Shaping a minibinder against an archaeal 4Fe-4S binding protein

A cysteine in a surface loop, with a histidine next to it, lies at the middle of this site. The target is a 4Fe-4S binding protein from a Candidatus Bathyarchaeota archaeon, and a 63-residue minibinder meets it through its second and third helices. All the complexes here are computer models, so every outcome is a prediction and none is a measurement.

Target sequence: MAKKTIVVNPRLCVGCHSCEVACKQINKLPIGVFRIKVERNGPCYDKNGKLTIRFRIVRCTQCEKPRCVFACPTKALKKQNSGVVTVDKDLCNGCGECIEACPIHAIWLNPETGKIEKCDMCVDKNLEIPPCVKHCMSKALCYNDPYYPLGIPW

Starting binder: PPYSYDELLRIYNNAKNYSDDEKQEGIFIFQENFEYLAAYSDDEDLHFKVRDLYKEFLKIIRQ

Folding the sequences together gives this model.
Amino acid sequence: MAKKTIVVNPRLCVGCHSCEVACKQINKLPIGVFRIKVERNGPCYDKNGKLTIRFRIVRCTQCEKPRCVFACPTKALKKQNSGVVTVDKDLCNGCGECIEACPIHAIWLNPETGKIEKCDMCVDKNLEIPPCVKHCMSKALCYNDPYYPLGIPW
Amino acid sequence: PPYSYDELLRIYNNAKNYSDDEKQEGIFIFQENFEYLAAYSDDEDLHFKVRDLYKEFLKIIRQ
Repeated sequence: MAKKTIVVNPRLCVGCHSCEVACKQINKLPIGVFRIKVERNGPCYDKNGKLTIRFRIVRCTQCEKPRCVFACPTKALKKQNSGVVTVDKDLCNGCGECIEACPIHAIWLNPETGKIEKCDMCVDKNLEIPPCVKHCMSKALCYNDPYYPLGIPW
Repeated sequence: PPYSYDELLRIYNNAKNYSDDEKQEGIFIFQENFEYLAAYSDDEDLHFKVRDLYKEFLKIIRQ
């Protein structure tokens, strides 16, 4: 049975930031702290001269060889057998080595806890679907079989 | 926030009559509001209320 993951098609994103807000709700994140972030690129002109805005959706992709795990001095970050990279908050000292090591910048410091935050696919929440996907009105985020990484339905 | 819900509602209510330039301006206004609310507000219910209005606005202007 194929394991579902969060799949991103940024061309479908409409810039409503609801994924960020849904993630903050479930994970109790303060203002300015993320596990998923929508980045705006534009406005700019496309090849037809039309003014357009593009979006990039930044969140941990659960790397096969996670630089953040290797950078962590307290071993708070671990790649689980499920493929999810988790953070043990009791071991995390907030040093930020993982933040610098992440090549896509998908790790943030939470100043209220002194610990880092990253997407863990809500594995501890026992949910059928991550709230970021549930609240994505344009289906730029999908919870699908990884064989279809663009999130485009059949 | 840059625009109140009532101002966004006015944009939605007039959307049927918008020119292409006005449609695009409406899109930018909603997007600016979302960026502000997501960055600086903890009023999550308002954010989702504006998101639902934007969904209906997009349905109108994409006909």

Each trial makes one swap in the working design, the best binder so far, and is judged against it. Swapped residues always belong to the binder.

Q: In helix 2, F34 rests against the target's C16 and H17. What does F34R do?

A: The modelled interaction gets much weaker, and the binder finds no reliable placement. A flexible, charged arginine is probably a poor substitute for a nonpolar ring covering this loop.

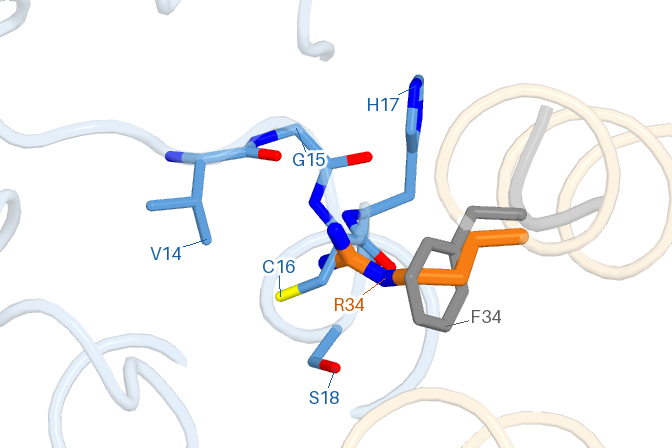
F34R near target C16 and H17, with the old side chain gray, the new one orange and target residues blue. In every panel, a dashed line is a polar contact in that particular model; the text follows the consensus of the predictions, so the two can differ.

Q: F28, also in helix 2, touches L51 and I53 on the target. How does F28H fare?

A: It weakens the modelled interaction and leaves the pose uncertain. Histidine keeps a ring, but a smaller, more polar one that likely suits these greasy neighbours less well.

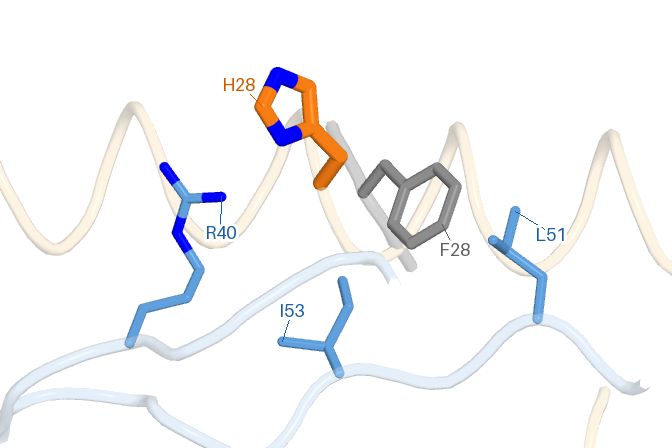
F28H with target R40, L51 and I53.

Q: F34Y adds a hydroxyl to the ring that covers target C16 and H17. What follows?

A: A much weaker modelled interaction, with no dependable pose. Aromatic character alone is not enough, perhaps because a polar tip has no room or no partner here.

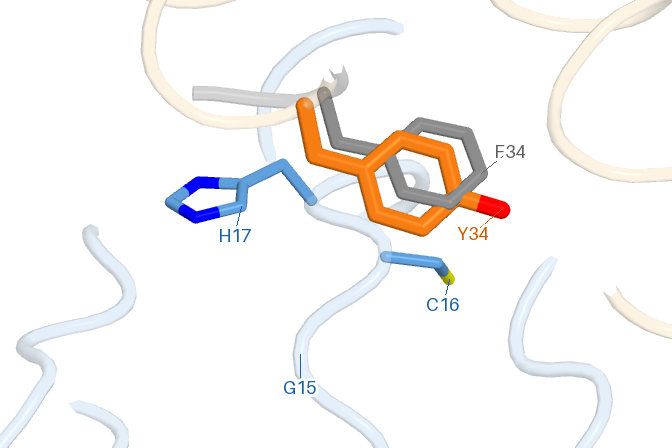
F34Y with target G15, C16 and H17.

Q: One turn further along helix 2, A38 touches the target's H17. What happens with A38W?

A: The modelled interaction weakens sharply, and no clear pose emerges. If even alanine reaches the target, the gap is probably too narrow for tryptophan.

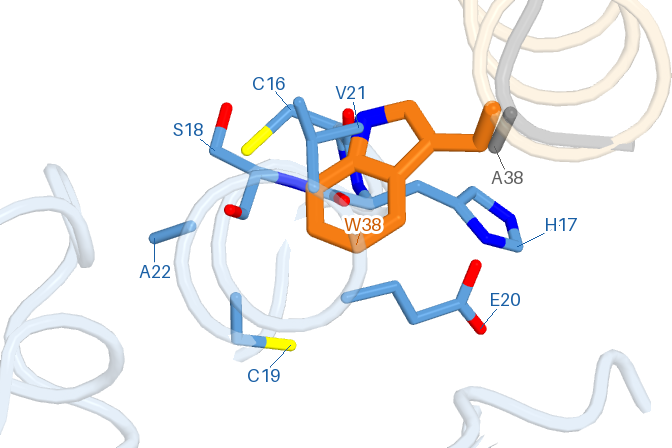
A38W with target H17, E20 and V21.

Q: In helix 3, F48 lies against target S18, V21, A22 and H135. What is the effect of F48T?

A: The binder loses its settled position, and the modelled interaction is far weaker. Short, polar threonine presumably cannot span the surface that the ring covers.

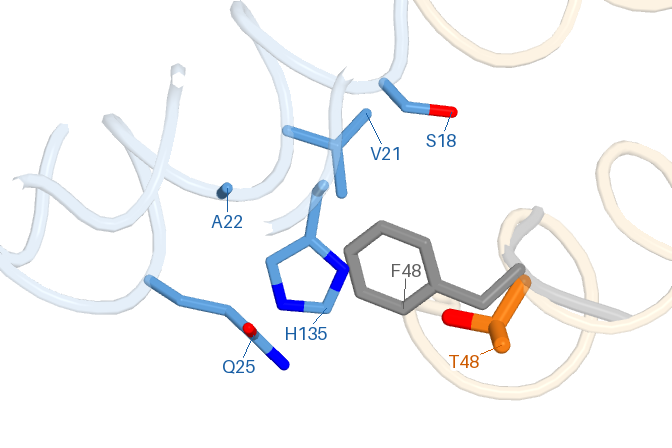
F48T with target S18, V21, A22 and H135.

Q: Its neighbour H47 hydrogen-bonds to the backbone of target C16 and touches H17 and V21. How does H47N compare?

A: The modelled interaction becomes much weaker, and the pose is unresolved. Asparagine can form hydrogen bonds too, but probably lacks the reach and flat face to do both of histidine's jobs.

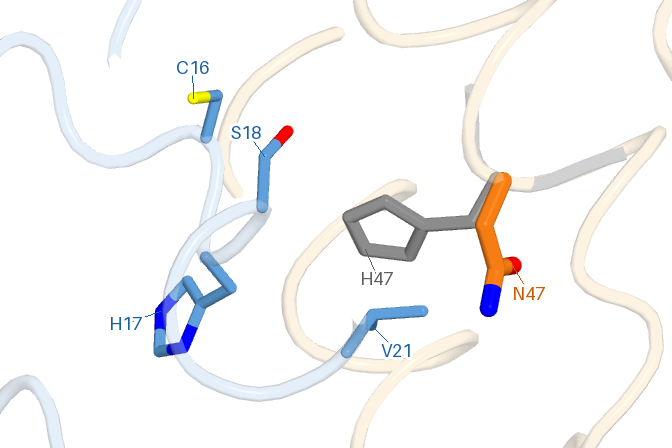
H47N with target C16, H17 and V21.

Q: And H47W, which puts a larger ring system at the same spot by target C16, H17 and V21?

A: This also gives a far weaker modelled interaction and no trustworthy pose. Since smaller and larger replacements both lose, the position seems to need histidine's particular size and bonding geometry.

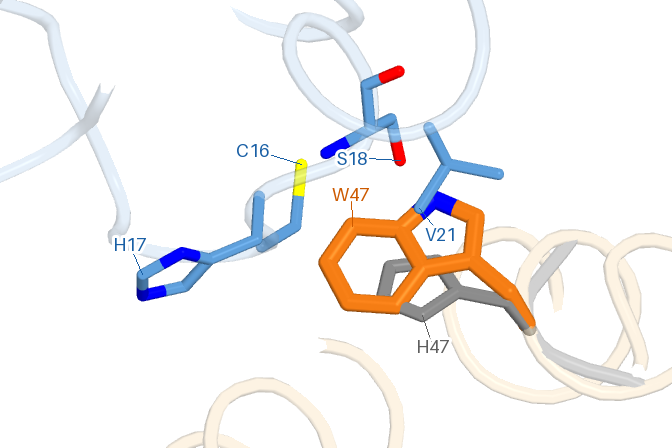
H47W with target C16, H17 and V21.

Q: F48M places a flexible, nonpolar chain where the ring meets target S18, V21, A22 and H135. What results?

A: The modelled interaction gets weaker, though less so than with threonine, and M48 makes no lasting target contact. Binder Q24, I27 and F28 pick up target L51, I53 and R40, respectively, but F28 loses I53, and binder E35 and H47 come away from H17. The broad ring at 48 may help seat the whole binder.

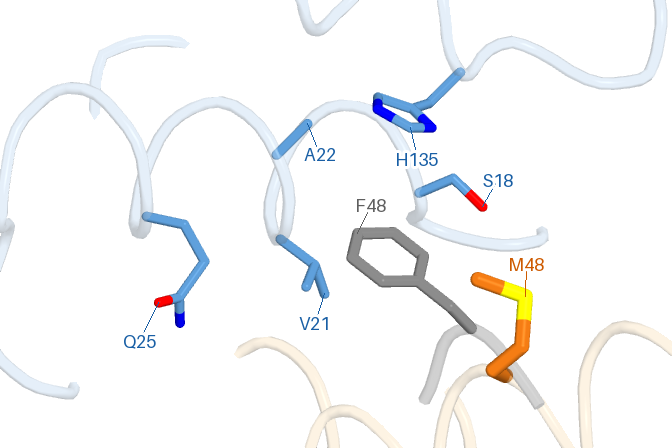
F48M with target S18, V21, A22 and H135.

Q: R51 in helix 3 runs along target C16 and M137 and hydrogen-bonds to the backbone of H135. What does R51Q change?

A: The modelled interaction weakens, and the binder adopts a different pose, in which Q51 hydrogen-bonds to target R67 and touches P103. Glutamine may be too short to maintain arginine's original contacts.

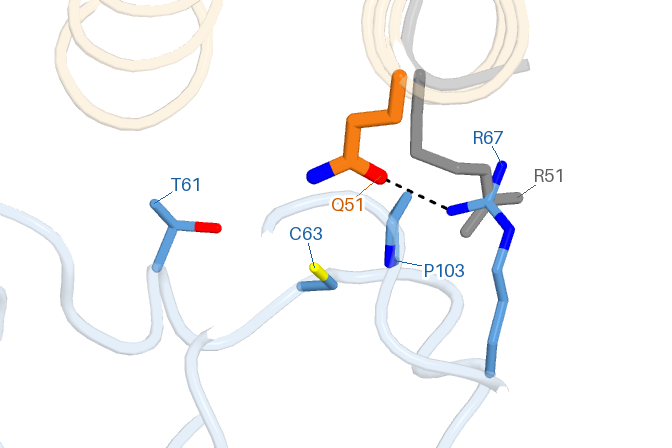
R51Q with target T61, C63, R67 and P103.

Q: How does R51Y do at that same position, beside target C16, H135 and M137?

A: Again the modelled interaction is weaker, now without a well-defined pose. A rigid ring probably cannot follow arginine's path to the target backbone.

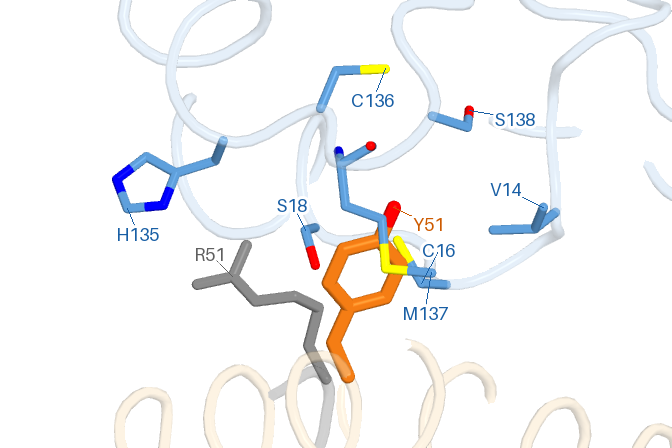
R51Y with target C16, H135 and M137.

Q: F34E brings a negative charge to the spot facing target C16 and H17. What is the outcome?

A: The pose is uncertain and the modelled interaction weaker, though the drop is smaller than with arginine or tyrosine. The contacts do not explain that order, but all three results suggest a preference for a purely nonpolar ring.

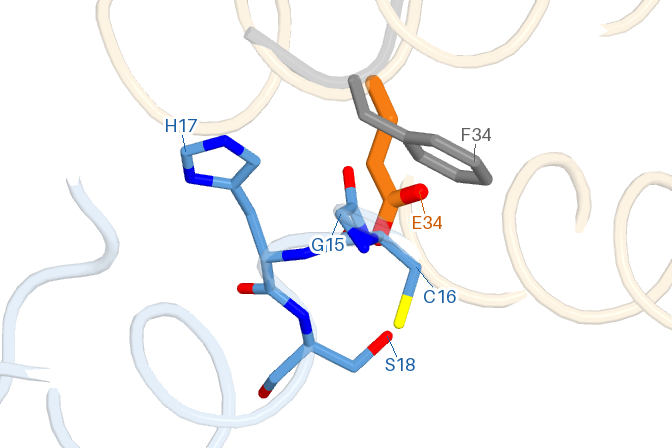
F34E with target G15, C16 and H17.

Q: V50 sits in helix 3 and has no consistent contact with the target. What does V50A do?

A: The modelled interaction gets much stronger, and this becomes the working design. A50 makes no consistent contact either, yet binder F28 now touches target T52, binder R51 hydrogen-bonds to S18, and binder Y54 reaches C16. The effect appears indirect: alanine is smaller and favours helices, so it may let the binder's helices settle more closely onto the site.

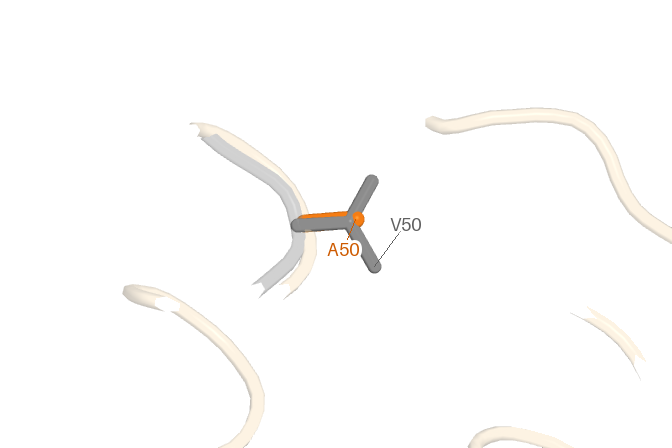
V50A, with no target residue close enough to draw.

Q: N13, in helix 1, likewise has no regular target contact. What about N13E?

A: The modelled interaction is essentially unchanged, so the swap is not kept. E13 also stays clear of the target, probably too far away for its charge to matter.

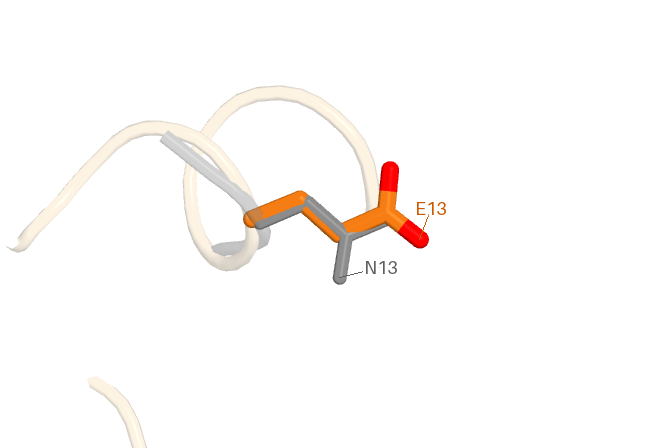
N13E, with no target residue near enough to show.

Q: Y54 in helix 3 now touches target V14, C16 and M137 and hydrogen-bonds to the V14 backbone. How does Y54D fare?

A: The modelled interaction is left much weaker, with no convincing pose. Aspartate likely falls short of the backbone and puts a charge against a largely nonpolar patch.

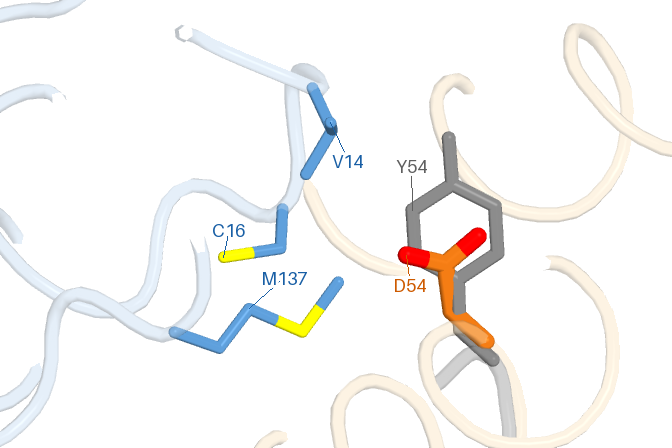
Y54D with target V14, C16 and M137.

Q: Q24 in helix 2 only grazes target K50 and L51. What comes of Q24F?

A: A stronger modelled interaction, and the swap joins V50A in the working design. F24 lies against target P43, L51, T52 and I53, while binder F28 trades T52 for R40 and binder F48 loses A22. Covering this mostly hydrophobic patch with a ring seems to outweigh those losses.

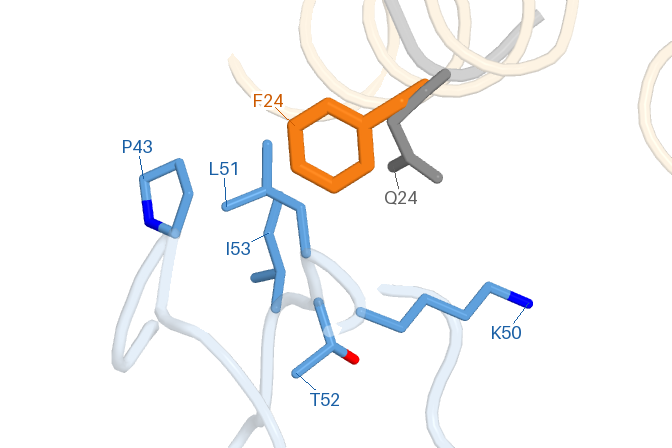
Q24F with target P43, L51, T52 and I53.

Q: K55 in helix 3 touches the target's M137. What happens with K55Y?

A: The modelled interaction grows stronger, and the working design takes on this swap too. Y55 keeps M137, adds target V14, C16, S138 and W154, and hydrogen-bonds to the S138 backbone. Tyrosine probably fits because it offers both a broad face for the nonpolar residues and a polar tip.

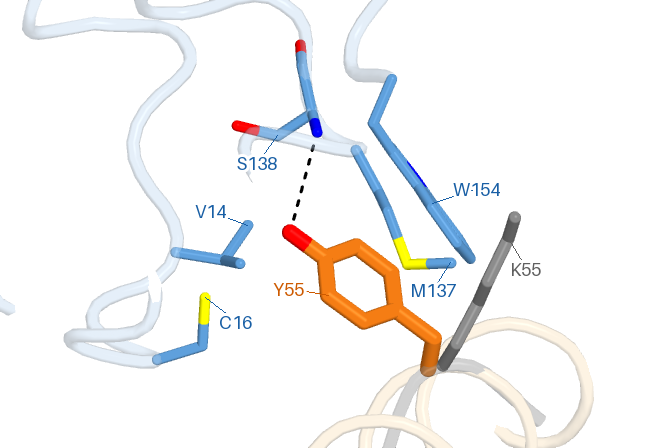
K55Y with target V14, C16, M137, S138 and W154.

Q: Binder R51 now hydrogen-bonds to target S18 as well as the H135 backbone, and still touches C16 and M137. What does R51W do?

A: It makes the modelled interaction far weaker and leaves the binder without a secure placement. Taken with glutamine and tyrosine, this suggests that the position needs a long, slender hydrogen-bond donor.

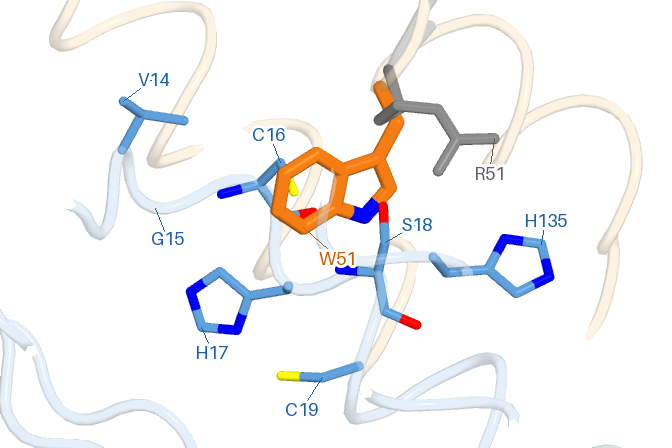
R51W with target C16, S18 and H135.

Q: E35 in helix 2 touches target H17 and forms a salt bridge with R40. What is the effect of reversing its charge with E35R?

A: The modelled interaction stays about the same, and the working design keeps E35. R35 still touches H17, binder E32 takes over the salt bridge to R40, and binder F28 loses P43. The nearby glutamate probably compensates for the one removed.

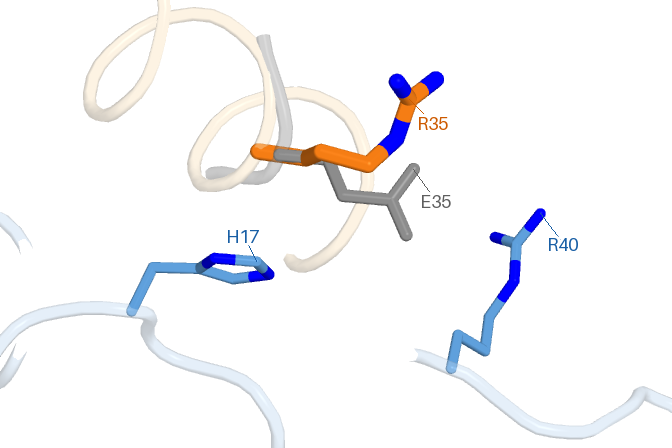
E35R with target H17 and R40.

The best design overall carries V50A, Q24F and K55Y. Its modelled interaction is much stronger than that of the starting binder, and its interface is predicted with confidence.

Final binder: PPYSYDELLRIYNNAKNYSDDEKFEGIFIFQENFEYLAAYSDDEDLHFKARDLYYEFLKIIRQ

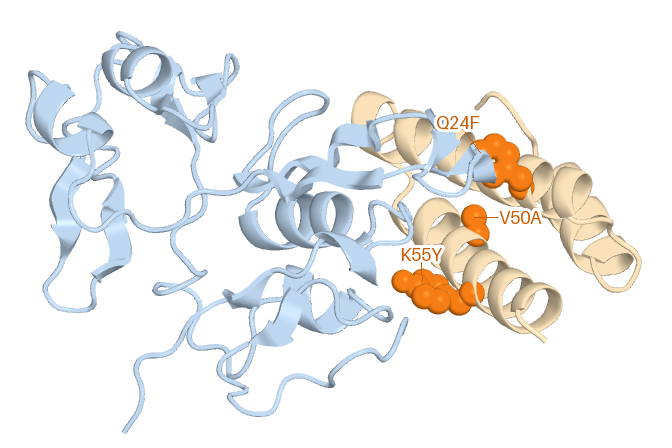
The whole final complex, with the target pale blue, the binder pale orange and the side chains that differ from the start as orange spheres.

The predictions favor a binder that closely surrounds the target loop from V14 to H17. In helix 2, that means phenylalanine at 34 over target C16 and H17, and a small residue at 38. Nonpolar rings at 24 and 28 cover the patch around target P43, L51 and I53. Binder Q31 hydrogen-bonds to the V14 backbone, though no trial tests it, and the salt bridge to target R40 can apparently come from either E35 or E32.

In helix 3, the models prefer histidine at 47 for the target's C16 backbone, phenylalanine at 48 against V21 and H135, and arginine at 51 for S18 and the H135 backbone. Tyrosines at 54 and 55 cover nonpolar surface while bonding to the backbones of target V14 and S138, respectively. Alanine is favored over valine at 50, even though neither holds contact with the target.

The changes to avoid, by these predictions, are polar or charged groups at 28 and 34, extra bulk at 38, smaller side chains at 48 and 54, and either shorter or bulkier replacements at 47 and 51. The predicted gains come from adding rings at lightly used edges of the site and from trimming a side chain just behind the interface.